# A minibinder against an Enterobacterales ATP-binding protein

The starting design was a minibinder of 68 residues that laid two helices against a largely helical face of its target, an ATP-binding protein from Enterobacterales.

Target sequence: MNPGSGTRRLLPDNVALHYTGFFSAHNITAMGEVIKAFLENQQAPVSVRRRLFSSFVEIVQNILRYSQDSRAMIHADQDFRFGTVTLHMEGDNYVLESSNQVDEAACEQLRHWLDVLRTMSNEEIKQAYRAGLRTESPATSRGANIGLLTLARDVSEPLEYELRPLASRGYATFWLKATIHQD

Starting design: MSKKAIENALMLLKLFLLFFEMIKDGDEDDEDDIIEYMYYTASNSNSKFFFLVFKILIKYFRKFKRKR

Co-folded model of the target and the binder:
């Protein structure tokens, strides 16, 4: 029996934001204000502020667009997009994490696209991002590709992700971690 | 235009303003990437009125950055 080891919970150092719940325009805006204040208090370089804030925006847009939570059926409200967003520090690095449930079709598409992104060089990612931007309207239902490309362009380490099927048939948990170095 | 679409457009506008306030004092040579991102954000608003507002804000962002 390890009485000391089994009770310790490690919290990320310097957690700036942790939100678990339903995402709305109002609380996303409030989260944006918290992130802005945090980055300014940290005296983060402008390039870091730009990359981190744009990554936050893409993450919450993905939650708003793709979160499919089995509990949402109870509420019958289109605005109930459930998820988790965390901003914290690991050493000198800024770390954004997110988690939400997705349906099976979204899970298969995300896995395929993220597996492709994992094989791409930074140069290929930049070229793909700029090519996607030149499409005036993301009228295609694949706007998530531009969002993931934005994240992949802005991170300092390869995007970390995990897709775990839930026991509830038709749903999976999508976890994402974006790391941005101070410099 | 639906109430939900208006709320999303207003949310994106507020996020853009926060973004601008964070980066306005920087000397970064990535202005074109920032403007392209702002244009992408505006096109997602799905509103001609808010798209026009974003274009005006982009114009003032360029003017502000070039004053230094």
């Amino acid at each position: 029996m390890n009485p000391g080891s089994g009770t310790r919970r490690l919290l990320p150092d310097n957690v700036a934001l942790h939100y678990t719940g339903f995402f709305s325009a109002h609380n996303i805006t409030a989260m944006g204000e918290v992130i802005k204040a945090f980055l300014e208090n940290q005296q983060a370089p402008v390039s870091v502020r730009r990359r981190l804030f744009s990554s936050f925006v893409e993450i919450v847009q993905n939650i708003l667009r793709y979160s499919q939570d089995s509990r949402a059926m109870i509420h019958a409200d289109q605005d109930f997009r459930f998820g988790t967003v965390t901003l914290h520090m690991e050493g000198d690095n800024y770390v954004l994490e997110s988690s939400n449930q997705v349906d099976e079709a979204a899970c298969e598409q995300l896995r395929h696209w993220l597996d492709v992104l994992r094989t791409m060089s930074n140069e290929e990612i930049k070229q793909a991002y700029r090519a996607g931007l030149r499409t005036e309207s993301p009228a295609t239902s694949r706007g998530a590709n531009i969002g993931l490309l934005t994240l992949a362009r802005d991170v300092s380490e390869p995007l970390e992700y995990e897709l775990r099927p839930l026991a509830s048939r038709g749903y999976a948990t999508f976890w994402l971690k974006a790391t941005i170095h101070q410099d | 235009m639906s109430k939900k679409a208006i709320e999303n457009a207003l949310m994106l506008l507020k996020l853009f303003l926060l973004f601008f306030e964070m980066i306005k004092d920087g000397d970064e040579d990535d202005e074109d990437d920032i403007i392209e991102y702002m244009y992408y954000t505006a096109s997602n608003s799905n509103s001609k009125f808010f798209f026009l507002v974003f274009k005006i804000l982009i114009k003032y962002f360029r003017k502000f950055k070039r004053k230094r």

On binder helix 1, M11 lay against target A25, I28 and L64, while the binder's L15, L18, F19 and M22 gathered around target F53. Binder D30, in the connecting loop, formed a salt bridge with target R50. Helix 2 brought Y37 to target S54, E58 and T150, and Y40 to target L133 and I146. All structures and outcomes here are computed predictions, untested by experiment.

Each trial was made on the best design so far, called the current lead, and compared with it.

## The rim of the interface

Trial 1 made the change N8E in helix 1, where the asparagine only grazed target Q61 and L64. Predicted affinity was about the same, and the starting design remained the current lead. The glutamate found no steady partner, which suggests that the original light contact was worth little.

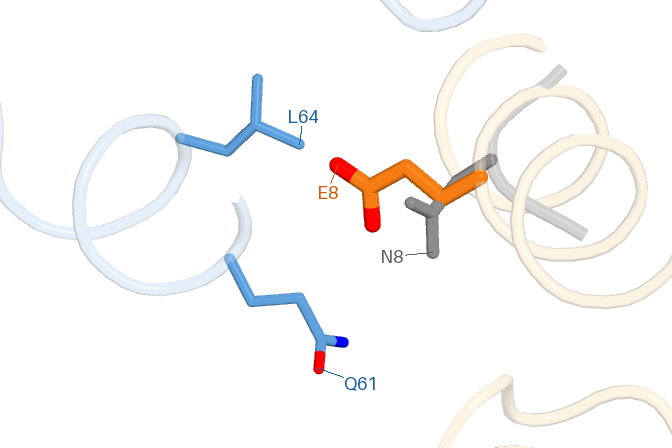
Binder change N8E near target Q61 and L64, with the old side chain in gray, the new one in orange and target residues in blue. Throughout, dashed lines are the polar contacts of just the one model drawn; some don't hold up in repeat predictions, and the text doesn't count them.

Trial 2 tried E28F, at a loop glutamate that rested against target V46 and S47. The predicted effect was neutral, and the change was not kept. The ring merely brushed target V46. A larger hydrophobic group generally helps when it becomes buried, and this one apparently did not.

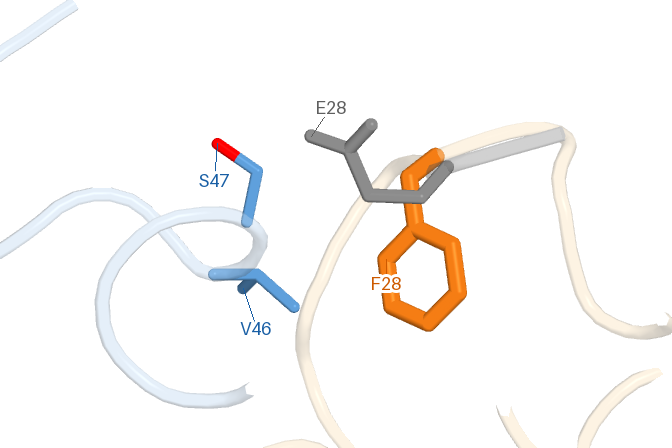
Binder change E28F beside target V46 and S47.

In trial 3, E36D shortened a helix 2 side chain that lay against target L133. Predicted binding hardly moved, so the glutamate stayed. The aspartate still reached target L133 and added a salt bridge to target R130. Charged groups give up favorable contacts with water to pair, which may have cancelled the benefit.

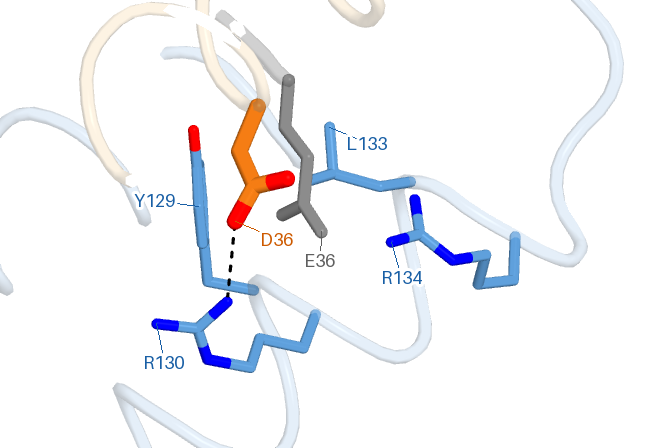
Binder change E36D with target Y129, R130, L133 and R134.

## Helix 1 and the connecting loop

Trial 4 combined E7L and D30Y. Binder E7 had skimmed target A25, and binder D30 had paired with target R50. The predicted effect was strongly negative, and both changes were discarded. The binder could no longer be placed reliably. Removing an acid beside the target's arginine is a plausible cause, but neither change was tested alone.

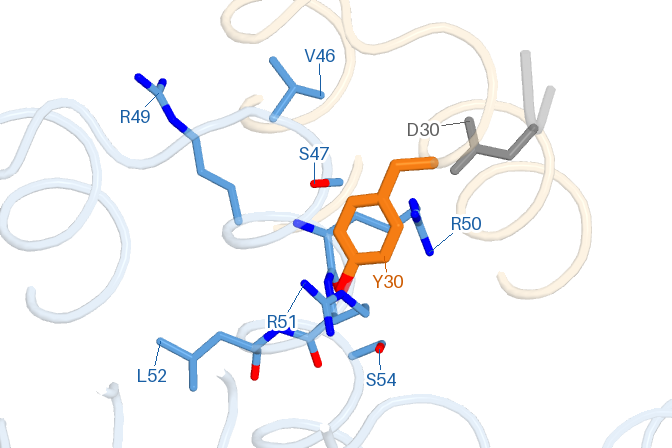
Binder change D30Y, overlaid on the earlier design's pose, near target V46, S47, R50 and R51.

Trial 5 paired L18F with M22R. Both original residues touched target K36 and F53, with the leucine also reaching target G32 and E33, and the methionine target R49. Predicted affinity was far lower, and the current lead stood. No dependable arrangement of the complex emerged. The ring may have crowded the target helix, or the arginine may have put a charge where a nonpolar chain fitted.

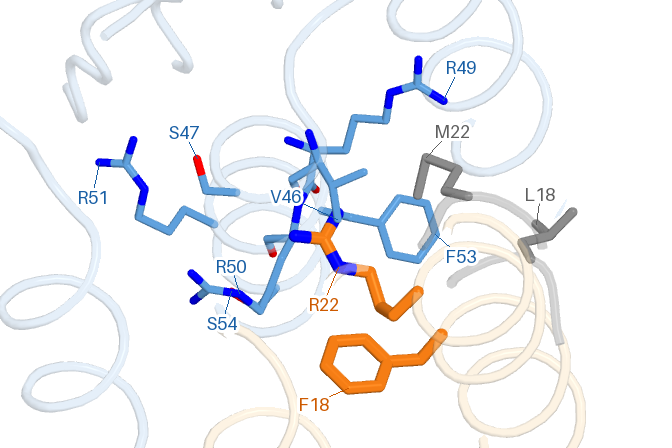
Binder changes M22R and L18F, overlaid on the earlier design's pose, with target V46, R49, R50 and F53.

Trial 6 made M22K alone, replacing the methionine that lay among target K36, R49 and F53. This was predicted to diminish binding and was rejected. The binder's placement was again uncertain. A positive charge probably sits poorly between two basic residues and an aromatic ring, a reading that also fits the arginine in trial 5.

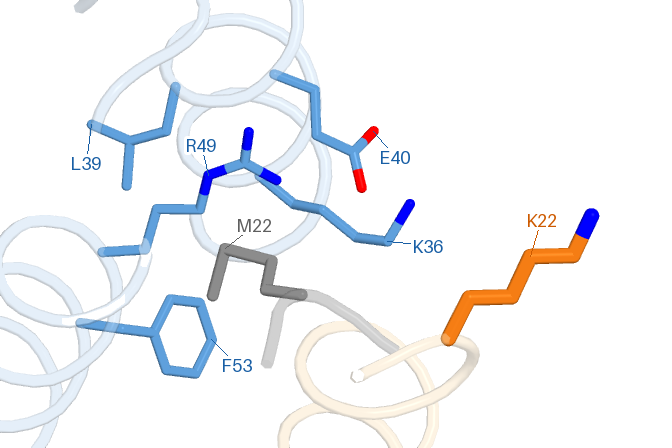
Binder change M22K, overlaid on the earlier design's pose, among target K36, L39, R49 and F53.

Trial 7 brought together L15F and Y39R. Binder L15 leaned on target F53, whereas binder Y39, in helix 2, had no lasting target contact. Predicted affinity fell sharply, so neither change was kept. There was no trustworthy bound structure to inspect. The phenylalanine may have been too bulky, though losing the tyrosine could also have disturbed the binder's own fold.

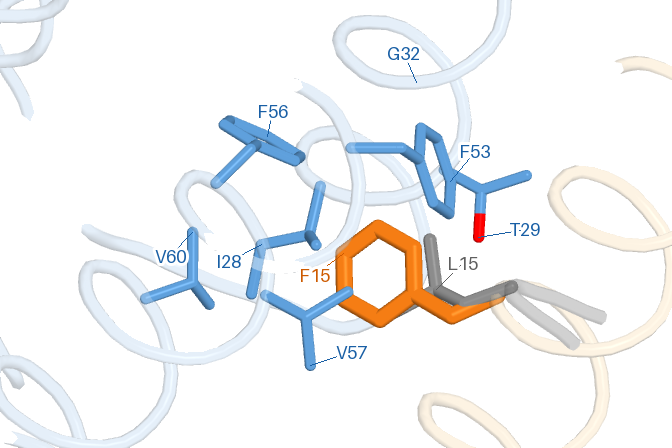
Binder change L15F with target I28, F53, F56 and V57.

## Around target E58 and Q61

Trial 8 introduced N44K in helix 2, where the asparagine made only glancing contact with target P138. The predicted effect was positive, and this design became the current lead. The lysine formed a salt bridge with target E58 and lay against target Q61. Its length and charge probably let it reach an acid that asparagine could not use. Elsewhere, binder L15 gained contact with target I28 and binder M22 with target L39.

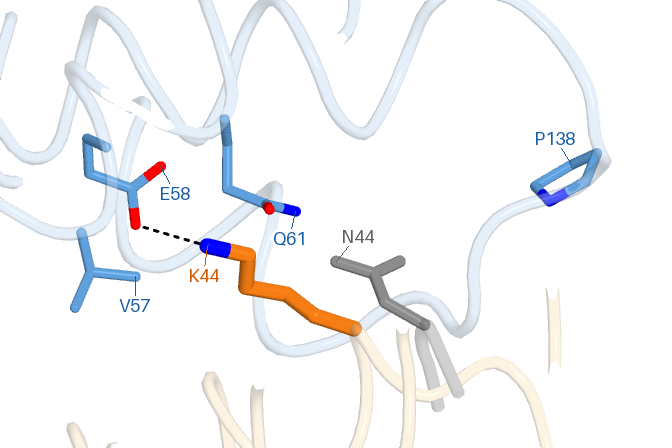
Binder change N44K with target V57, E58, Q61 and P138.

Trial 9 made E7M and K44N, replacing a glutamate that brushed target A25 and the lysine that engaged target E58 and Q61. Predicted affinity was lower, and the current lead was retained. The methionine touched target A25 just as lightly, while the asparagine had no steady partner. Taken with trial 8, this points to the loss of the lysine as the likely cause.

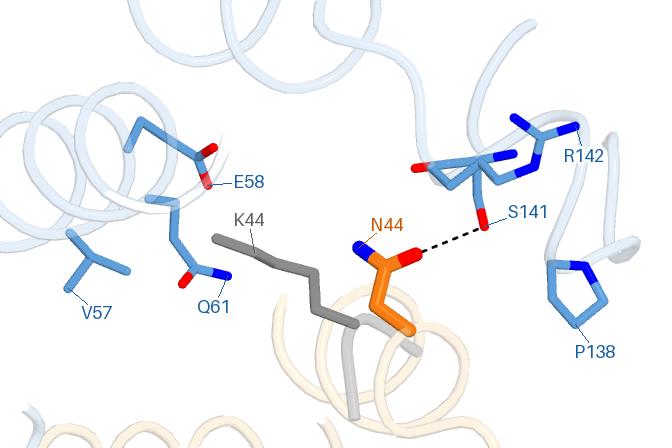
Binder change K44N near target V57, E58, Q61 and P138.

Trial 10 combined N8E with T41L. Binder N8 grazed target Q61, and binder T41, in helix 2, had no regular target contact. The pair was predicted to boost binding, and both changes joined K44 in the current lead. The glutamate still only grazed target Q61, the leucine lightly touched target V57, and binder K44 gained a hydrogen bond to target Q61. Leucine favors helices more than threonine does and may have steadied this region. N8E had been neutral earlier, but in a different design, so the credit cannot be assigned.

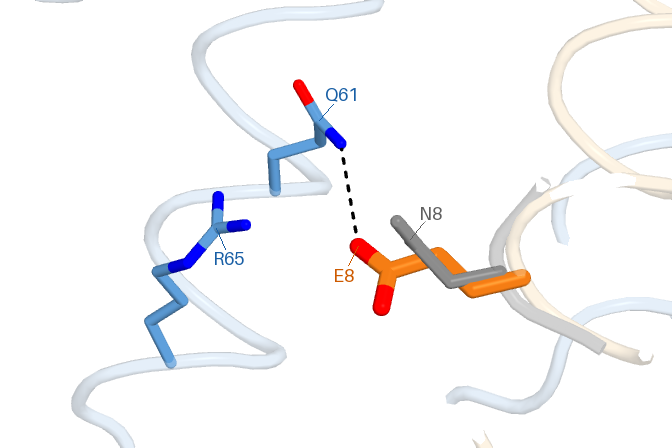
Binder change N8E beside target Q61 and R65.

Trial 11 tested E21Q with Y40N. Binder E21 was in slight contact with target K36 and E40. Binder Y40 lay against target L133, I146 and T150 and hydrogen bonded to target E58. Predicted affinity was much lower, and the pair was dropped. The binder had no well-defined position. Asparagine can neither cover the tyrosine's nonpolar surface nor match its reach, which makes Y40N the likelier cause, although E21Q may have contributed.

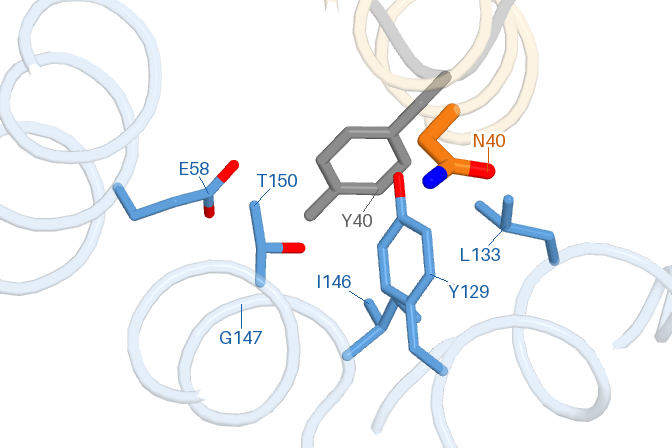
Binder change Y40N, overlaid on the earlier design's pose, with target E58, L133, I146 and T150.

## The contact face of helix 1

In trial 12, K4V replaced a lysine paired with target D79, and L15Q replaced a leucine resting on target F53. Together they were predicted to diminish binding greatly, and neither was carried forward. The valine made no steady contact, the glutamine lay against target V57 instead, and binder L18 lost contact with target K36. A polar amide probably suits this hydrophobic patch poorly, but its cost cannot be separated from that of the lost salt bridge.

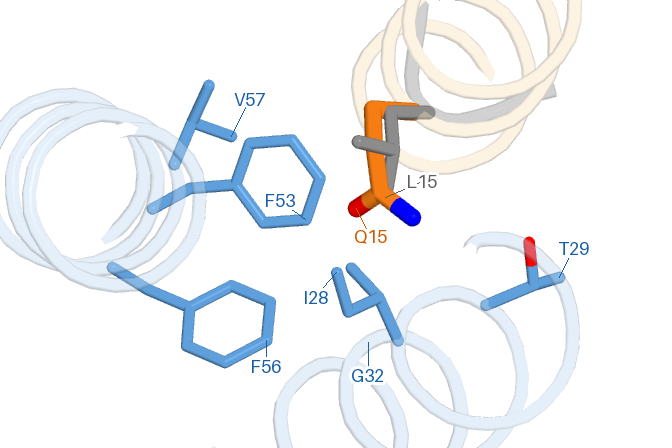
Binder change L15Q with target I28, F53, F56 and V57.

Trial 13 made M11F, at a methionine that sat on target A25 and I28. Predicted affinity was essentially unchanged, and the methionine stayed. The phenylalanine touched the same target residues, so this site seems to have room for either a flexible or an aromatic hydrophobic group.

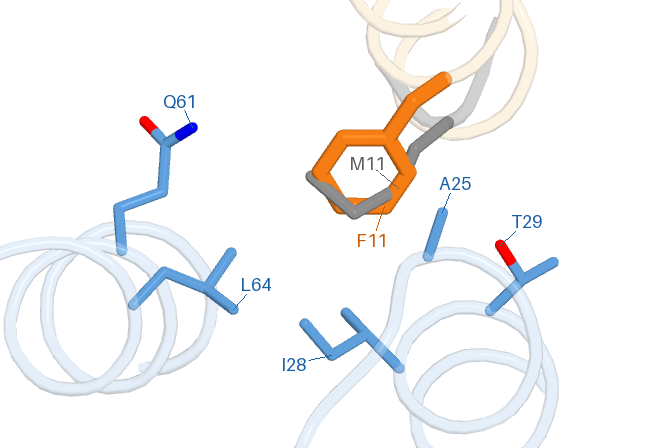
Binder change M11F near target A25, I28, T29 and L64.

Trial 14 tried E21D, shortening the glutamate that skimmed target K36 and E40. The predicted effect was negative, leaving the current lead in place. The aspartate formed a salt bridge with target K36, but it also sat close to the negative charge of target E40, and binder D33 lost its pairing with target R153. These costs, perhaps with aspartate's weaker preference for helices, may have outweighed the new bridge.

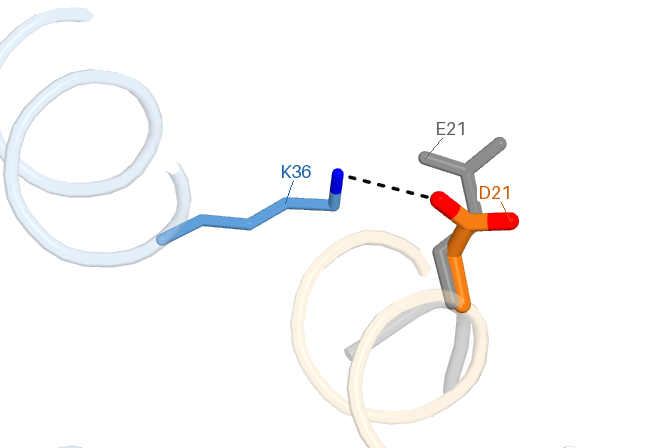
Binder change E21D beside target K36.

Trial 15 paired L18V with I34H. Binder L18 contacted target G32, E33, K36 and F53, and binder I34, in helix 2, rested on target V46. Predicted affinity dropped steeply, and the variant was set aside. The binder adopted a different pose, in which neither new residue held a target contact. Altering hydrophobic contacts on both helices at once may have removed too much support.

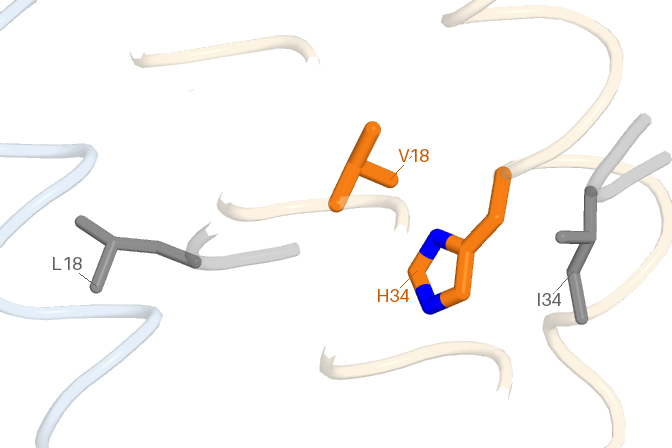
Binder changes L18V and I34H, with the old binder overlaid on the new pose.

Trial 16 combined L12I with L18V. Binder L12 just reached target Q61, and binder L18 again started against target G32, E33, K36 and F53. Predicted affinity was higher, and both changes entered the current lead. The isoleucine remained at the fringe of target Q61, while the valine kept the leucine's partners except target G32. Binder D33 switched its salt bridge from target R153 to R50, binder I34 gained contact with that same R50, and binder D30 met target V46.

The smaller valine may have let the binder settle differently, though L12I could share the credit. Since valine was acceptable here, I34H becomes the likelier source of trouble in trial 15.

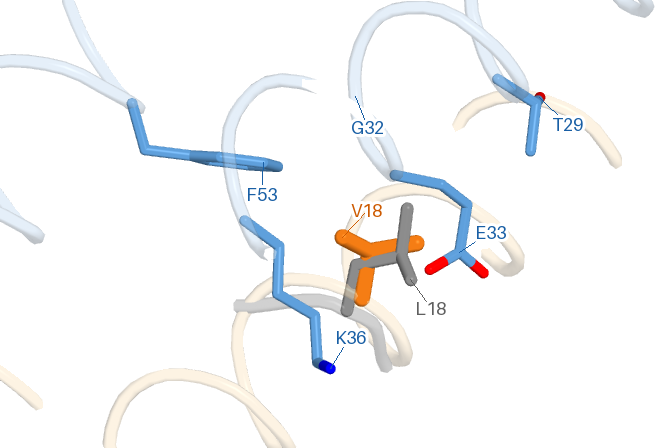
Binder change L18V with target G32, E33, K36 and F53.

## The loop and the helix ends

Trial 17 made D25E and I34F. Binder D25, in the loop, had no consistent partner, while binder I34 lay against target V46 and R50. The predicted effect was large and negative, so both changes were rejected. The glutamate only brushed target V46, the phenylalanine scarcely reached target R50, and binder Y40 lost its hydrogen bond and packing with target T150. As in trial 15, a ring may have fitted poorly in the isoleucine's place, although neither trial isolated it.

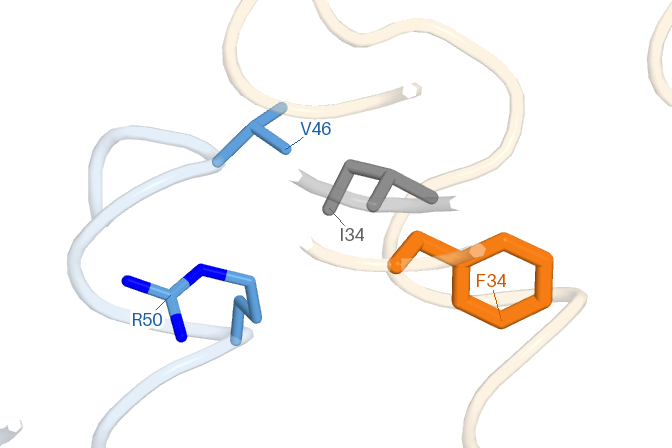
Binder change I34F beside target V46 and R50.

Trial 18 tested K4Q in helix 1 with S43R in helix 2. Neither original residue had a steady target contact in the current lead. Predicted binding stayed about level, and the changes were not adopted. Neither new side chain found a partner. Binder K4 thus seemed dispensable by this stage, despite its earlier pairing with target D79.

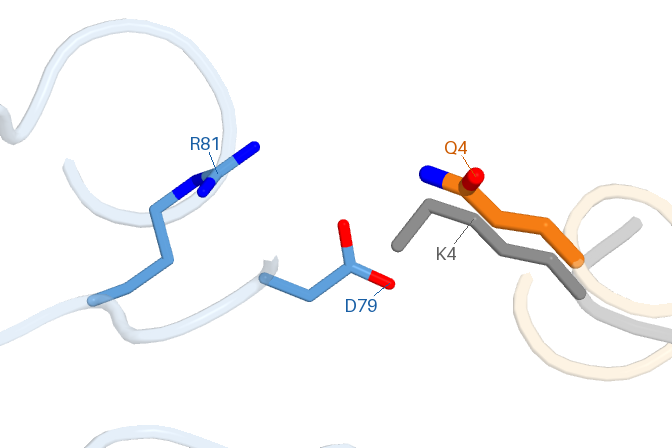
Binder change K4Q near target D79 and R81.

## The interface as a whole

The best design came from trial 16 and carried N8E, L12I, L18V, T41L and N44K. Its predicted affinity was far higher than that of the starting design, and its interface was modelled with confidence.

Final design: MSKKAIEEALMILKLFLVFFEMIKDGDEDDEDDIIEYMYYLASKSNSKFFFLVFKILIKYFRKFKRKR

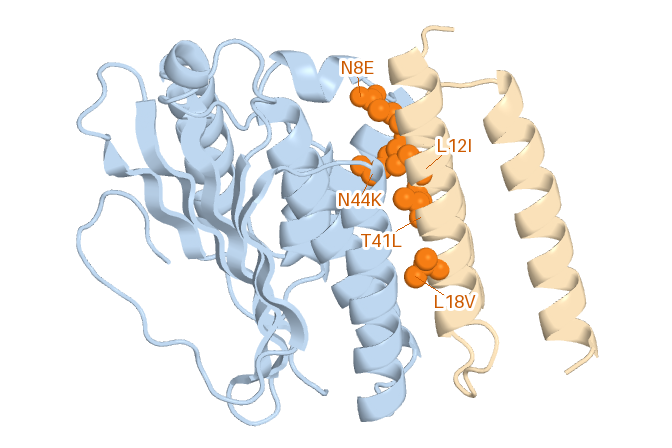
The final complex, with the target in pale blue, the binder in pale orange and the side chains that differ from the start as orange spheres.

On binder helix 1, the predictions favor a nonpolar face, with L15, V18, F19 and M22 around target F53, and methionine or phenylalanine at binder position 11 over target A25 and I28. On helix 2, they favor a branched aliphatic residue at position 34 against target V46 and R50, and a tyrosine at position 40 that covers target L133 and I146 while hydrogen bonding to target E58 and T150. Lysine at binder position 44, reaching target E58 and Q61, was the only gain traced to a single change. The modelled interface also sets binder Y37 against target R50 and S54, and pairs the binder's acidic D33 and E36 with target arginines.

The predictions argue against a positive charge at binder position 22 and aspartate at position 21. Less certainly, because the changes came in pairs, they disfavor a polar or bulkier residue at binder position 15, a ring at position 34 and a small polar residue at position 40. They favor keeping the hydrophobic center snug and adding charge at its edge, where it can reach an opposite charge without approaching a like one.